Student: The target is a putative peroxiredoxin from Sphingobium: MRDLRIIVTTGDAERLRGALVLACAQAALGGQASIFLQLDAVGLLQPSTQAPRDDAHRAAGLPTLATLVEEAVALGVTLTACQSGLALYRLSVGELPDGVEVGGPVSFLQATHDQARLILA

The starting nanobody, numbered sequentially along its chain, is: QVQLQESGGGLVQAGGSLRLSCKASGIILRNFLTTWYRQAPGKERELVALIKLGDQTRTVDSVKGRFTISRDNVQNTVYLEMNNLKPEDTAVYYCNARDLDTMLSYWGQGTQVTVSS

Predicted structure:
């Protein structure tokens, strides 16, 4: 199964949820999945009590953003926050959810095999 | 009707062991992502362990080496074996079964685990 590698650059929580759902599905099928969060997407990882639209997802019986992140990490999805996004939001590594890694575009591209499926969410 | 029924909770002294069970009816747990969560009073619910559709398991660092998740496909039951229990493990433990194709899930009612010092 080809690696699934997803880039998320916006602070739109719905785009990150969509990326997480696909990455979780890939991991459940036994494949490798990675999400690289850049720019405003890194802001979605800030400590908070709720993400935008969490109440709507909960009411529909769907997971919150924090639950999706937690389950994705536990499933073996690699989540990487870009160093520049940390700087933009003045986040320290210790404020990221457990299991989220820190990296940059160079290391992300070096890890992206020619046969990987690369998606900009 | 889909039901998840947790059992096996109770009061135990620190260093003791418990085995929690999550028995399902109306669904086949092998086809679901099954996760144990726990929630202590005044705290947020947190993931403890999960078992994937392909029998691979994960546990969080705070319980690694002490807790083991497993599934019995014949009994349609997922277990959480908890060893070397600590007072900070005191919580209501919940079983969740998530369909990864829809992201919809089912919850059990929870079982109380109390670890006395």

Tutor: All structures and binding effects discussed here are computed predictions, not experimental measurements.

Student: The first round makes the replacement L104P in the binder's CDR3, where leucine rests against G61 and L62 in a target loop. What happens?

Tutor: Predicted binding is greatly reduced, and the starting design remains the reference, meaning the best so far. No reliable bound arrangement emerges. Proline shortens the side chain and restricts the backbone, and either could spoil the fit between the loops.

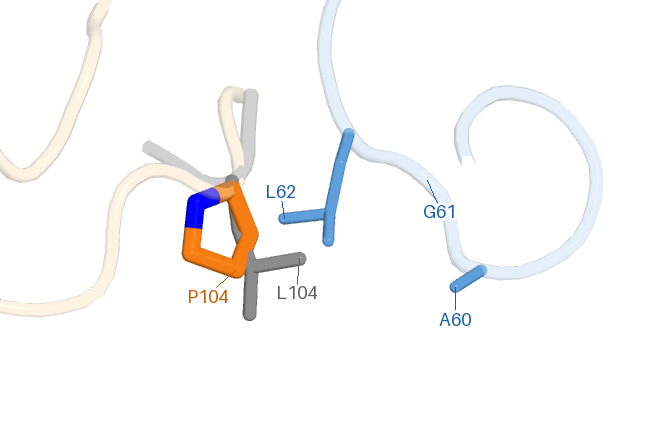
L104P near target A60, G61 and L62, with the old side chain gray, the new one orange and target residues blue. Here and below, any dashes link polar atoms that lie close in one sampled model; the description keeps to bonds found in a majority of the models.

Student: What about K52W in CDR2? The lysine lies against target L75 and hydrogen bonds to its backbone.

Tutor: That is favored by the calculation and becomes the reference. Tryptophan gives up the hydrogen bond but contacts both A28 and L75 of the target. Its broad ring probably covers these nonpolar helix residues better than a thin, charged chain does.

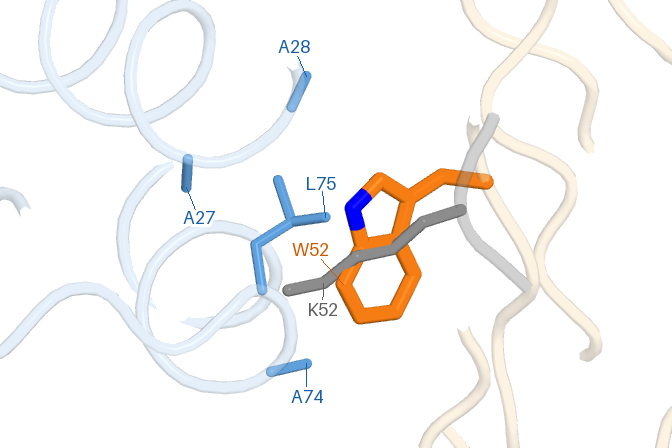
K52W beside target A27, A28, A74 and L75.

Student: Nearby in CDR2, L50 touches target A74. How does L50K fare?

Tutor: It is a far poorer predicted binder, with no dependable placement on the target. Burying a charge against alanine's methyl group would be costly, which may explain the loss.

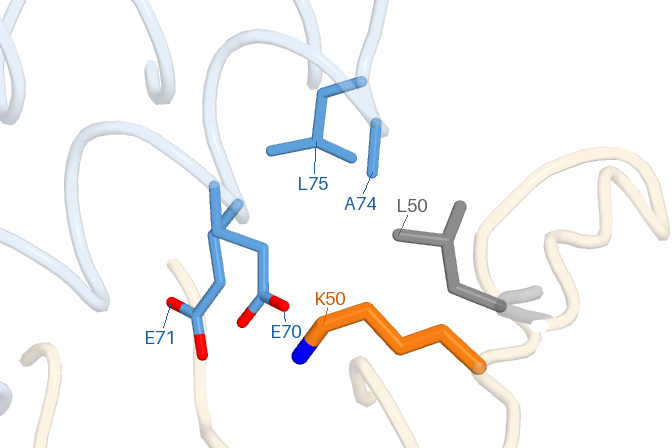
L50K with target E70, E71, A74 and L75.

Student: L100 in CDR3 only grazes target C24 and A28. What does L100S do?

Tutor: The calculation strongly disfavors it, and the complex cannot be placed with confidence. Such light contacts hardly explain so large an effect. Leucine may shield the interface or support its own loop in ways a small, polar serine cannot.

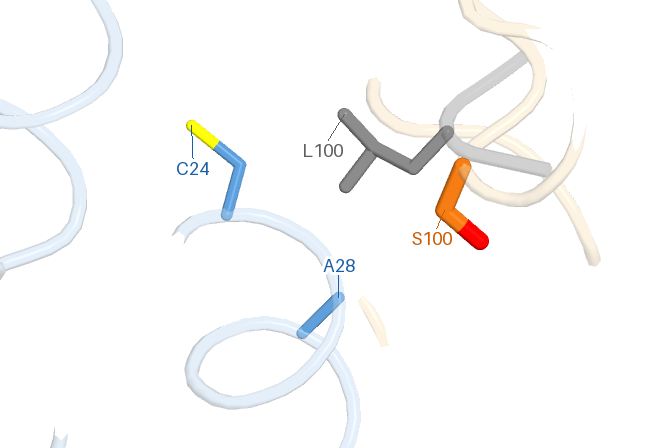
L100S next to target C24 and A28.

Student: Next comes R98Y/L104N, both in CDR3. R98 sits against target P63 and forms a salt bridge with E71, while L104 meets target G61 and L62.

Tutor: The pair is far inferior by the score and yields no trustworthy binding geometry. Tyrosine removes the positive charge that pairs with E71, and asparagine puts a polar group where leucine sat. Either could be responsible.

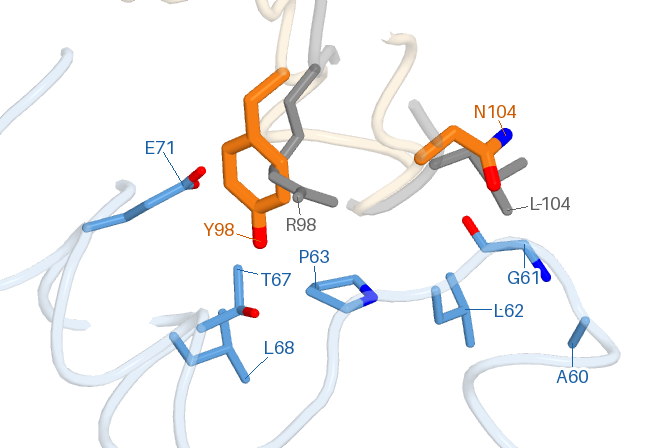
R98Y/L104N amid target A60, G61, L62, P63, T67, L68 and E71.

Student: Back at binder position 50, leucine still contacts target A74. What about L50M?

Tutor: Predicted binding is improved, so M50 joins W52 in the reference. Methionine reaches target E71, A74 and L75. Lysine is long and flexible too, so the benefit seems to come from reach combined with an uncharged, hydrophobic side chain.

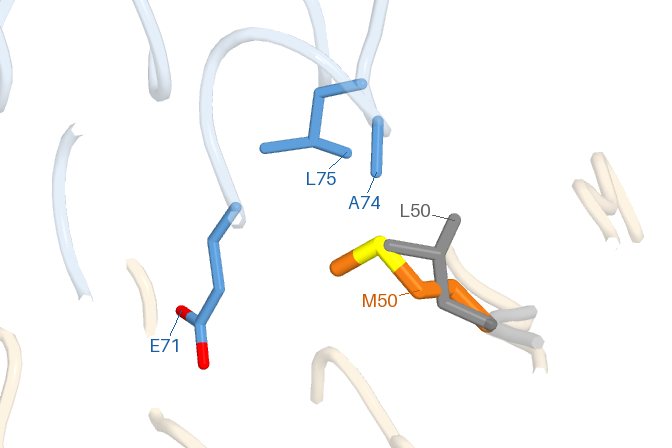
L50M against target E71, A74 and L75.

Student: How does L53F/R98K compare? L53 in CDR2 touches target A28, and R98 has its P63 contact and E71 salt bridge.

Tutor: This is a poorer predicted binder, and neither replacement is kept. Phenylalanine still meets A28, and lysine preserves the salt bridge but loses P63. Arginine's broad, flat end may supply packing as well as charge, although the phenylalanine could also be at fault.

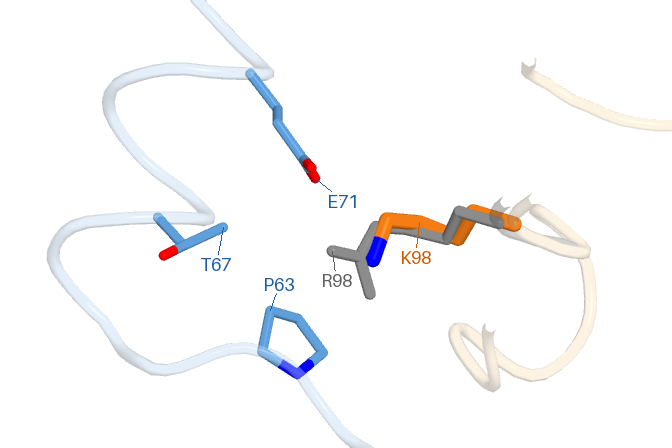
R98K with target P63, T67 and E71.

Student: N96 in CDR3 just brushes target E71. What follows from N96Q?

Tutor: Predicted binding is sharply reduced. Glutamine also just brushes E71, while binder R98 gains packing against that glutamate and binder L47 loses it. The extra methylene may disturb the arrangement around E71, but these shifts do not clearly account for the size of the drop.

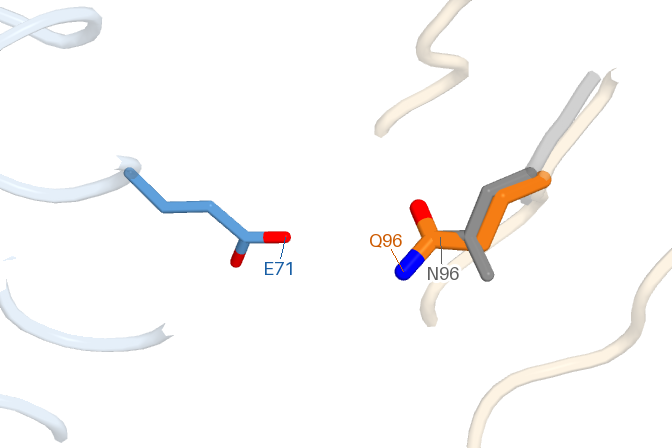
N96Q near target E71.

Student: In CDR1, L33 leans on target L75. What is the result of L33A?

Tutor: It is superior by the score and is carried forward. Alanine makes no lasting target contact, but binder L100 now packs against A28 and L75, and R98 against E71. Meanwhile, binder W52 loses A28, and R58 loses a hydrogen bond to the backbone of target A74. Trimming one side chain plausibly lets its neighbors settle into a better overall fit.

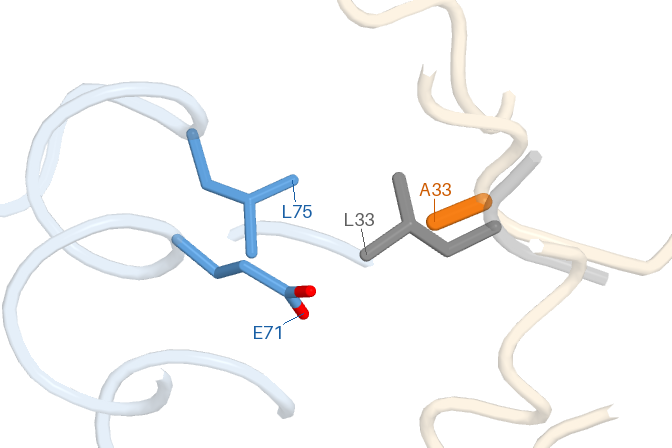
L33A with target E71 and L75.

Student: Q56 in CDR2 makes only glancing contact with target A27. And Q56L?

Tutor: The calculation disfavors it. Leucine finds no consistent partner on the target. This position probably faces mostly solvent, where a polar amide is more suitable than an exposed hydrocarbon.

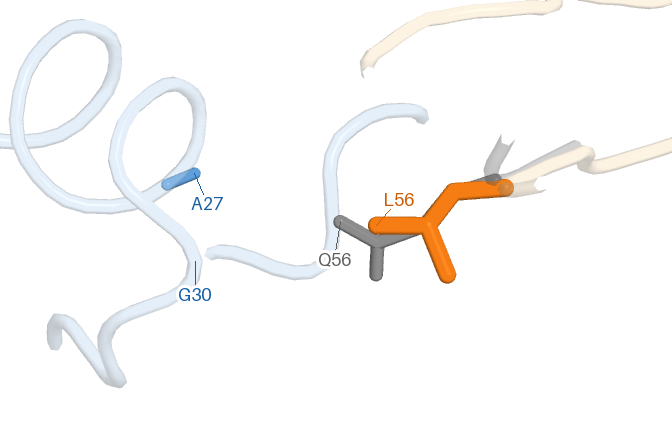
Q56L near target A27 and G30.

Student: Binder W52 now lies against target A74 and L75. How does W52V do?

Tutor: Predicted binding is reduced, so tryptophan stays. Valine retains L75 but loses A74. Taken with the original lysine, this suggests that the position benefits from a large nonpolar surface.

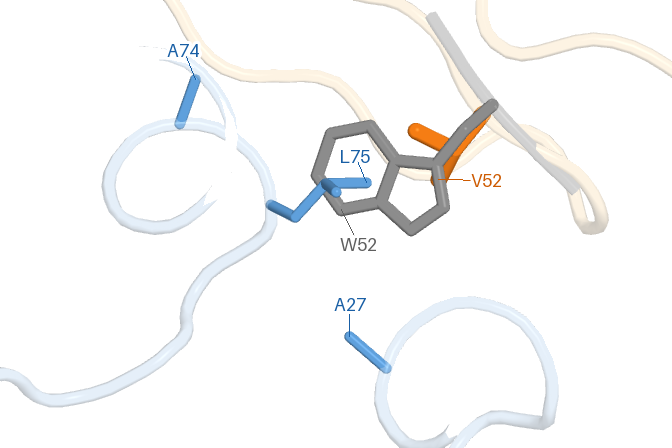
W52V beside target A27, A74 and L75.

Student: M103 in CDR3 contacts V21 on a target helix and P63 on the target loop. What about M103L?

Tutor: The result is a much poorer predicted binder. Leucine touches the same two residues, so the contacts alone do not explain it. Perhaps unbranched methionine can follow a contour that branched leucine fits badly.

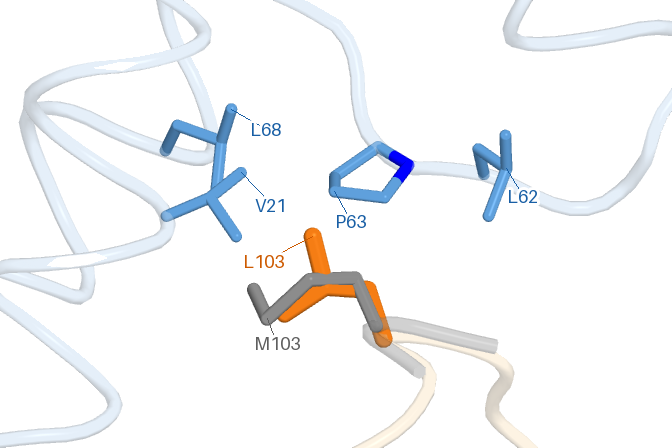
M103L among target V21, L62, P63 and L68.

Student: This round makes L104D, again at the leucine resting on target G61 and L62.

Tutor: It is strongly disfavored by the calculation. Aspartate only skims those residues, and its charge is probably hard to accommodate beside L62. The losses with proline and the asparagine-containing pair are also consistent with a preference for a full-sized hydrophobic side chain.

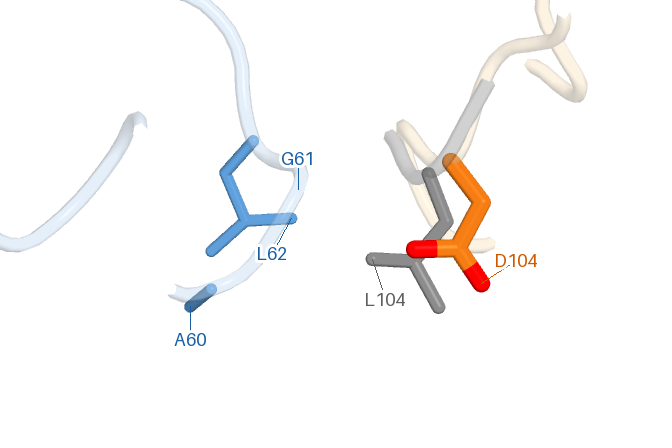
L104D facing target A60, G61 and L62.

Student: With A33 in place, binder L100 packs against target A28 and L75. What does L100V give?

Tutor: By the score, it is far inferior. Valine keeps A28 but no longer reaches L75. Since it is still hydrophobic, length and shape appear to matter here, which could also explain the serine result.

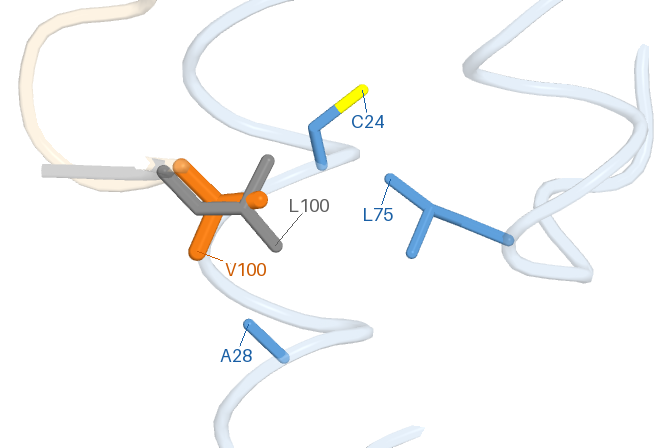
L100V with target C24, A28 and L75.

Student: What about L53M/S105G? Binder L53 touches target A28, and S105 in CDR3 lightly meets target G61.

Tutor: Together they make a better predicted binder, and both enter the reference. Methionine maintains the A28 contact, while G105 forms a backbone-to-backbone hydrogen bond with G61. Glycine's flexibility and lack of a side chain may let the loops approach closely, but neither replacement can be credited alone.

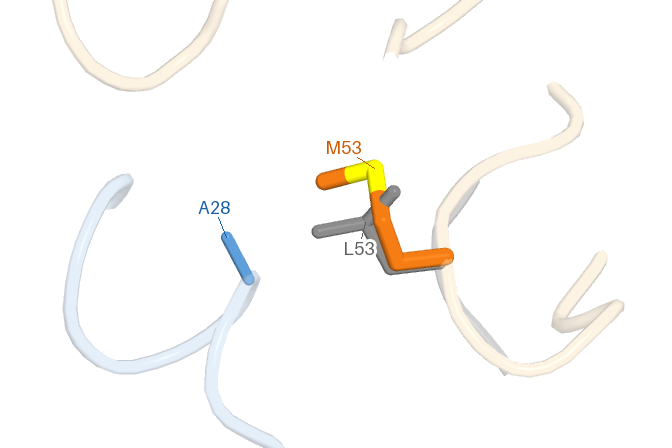
L53M beside target A28.

Student: Then G105D replaces the glycine whose backbone bonds to target G61. How does it compare?

Tutor: It is inferior by the score, and G105 is retained. The hydrogen bond disappears, leaving only faint contact with G61. Serine lacked that bond too, suggesting that a side chain here hinders the backbone approach.

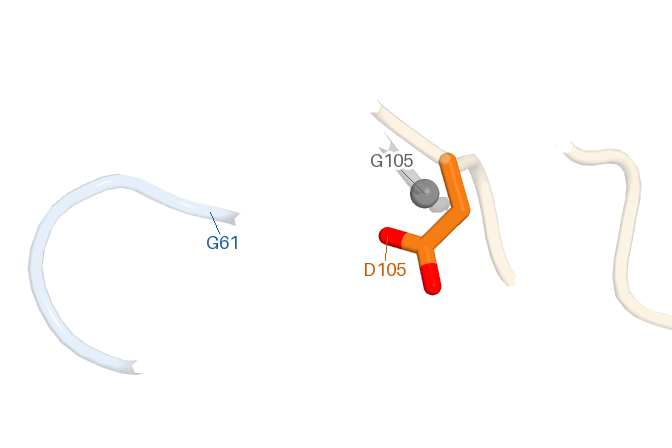
G105D next to target G61.

Student: And N96K/L100A? Binder N96 grazes target E71, while L100 spans target A28 and L75.

Tutor: Predicted binding is heavily reduced. Lysine gains a salt bridge with E71, but binder L47 loses its packing there, and A100 merely skims target A25 and A28. Both positions have already responded badly to single replacements, so either may contribute. The new salt bridge is not enough to compensate.

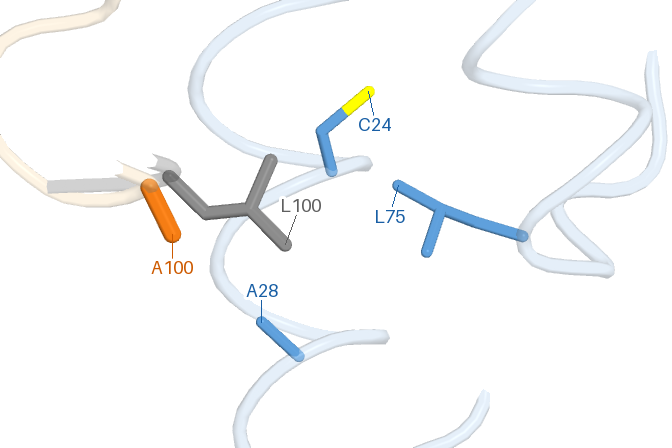
L100A with target C24, A28 and L75.

Student: Which design comes out best overall?

Tutor: The one carrying L33A/L50M/K52W/L53M/S105G. It is a far better predicted binder than the start, with a confidently modelled interface: QVQLQESGGGLVQAGGSLRLSCKASGIILRNFATTWYRQAPGKERELVAMIWMGDQTRTVDSVKGRFTISRDNVQNTVYLEMNNLKPEDTAVYYCNARDLDTMLGYWGQGTQVTVSS

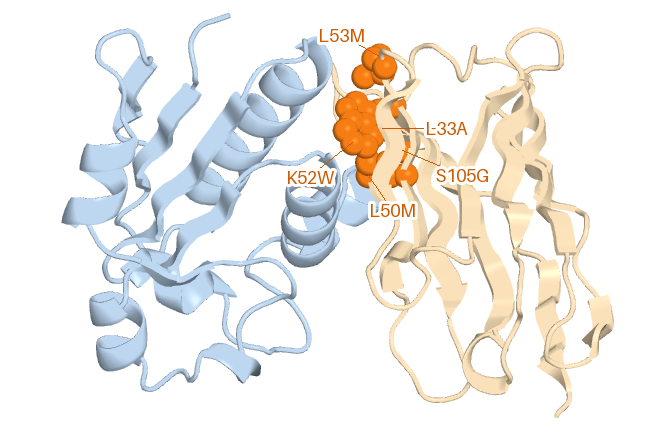
The whole final complex, with the target pale blue, the binder pale orange and side chains that differ from the start as orange spheres.

Student: What does this target want from a binder?

Tutor: The predictions favor well-fitted hydrophobic cover over target A28, A74 and L75. That means flexible methionine at binder position 50, broad tryptophan at 52 and leucine at 100, with methionine at 53 also meeting A28 and a small alanine at 33 apparently leaving room.

Target E71 is the polar anchor. The predictions favor keeping binder R98, which pairs with it and packs against P63, and the short N96 beside it. Framework Y37 hydrogen bonds to E71, L47 lies along target E70, E71 and A74, and CDR2's R58 bonds to the backbone of target V73, though none of those three is varied here.

Along the target's G61 to P63 loop, the predictions favor binder M103, which also reaches V21, followed by hydrophobic L104 and a glycine at 105 for backbone pairing. They argue against charge at binder positions 50 and 104, proline at 104, smaller side chains at 52 and 100, and leucine at 56. Even conservative replacements at 96 and 103 carry a large predicted cost, so shape appears to matter as much as chemical class.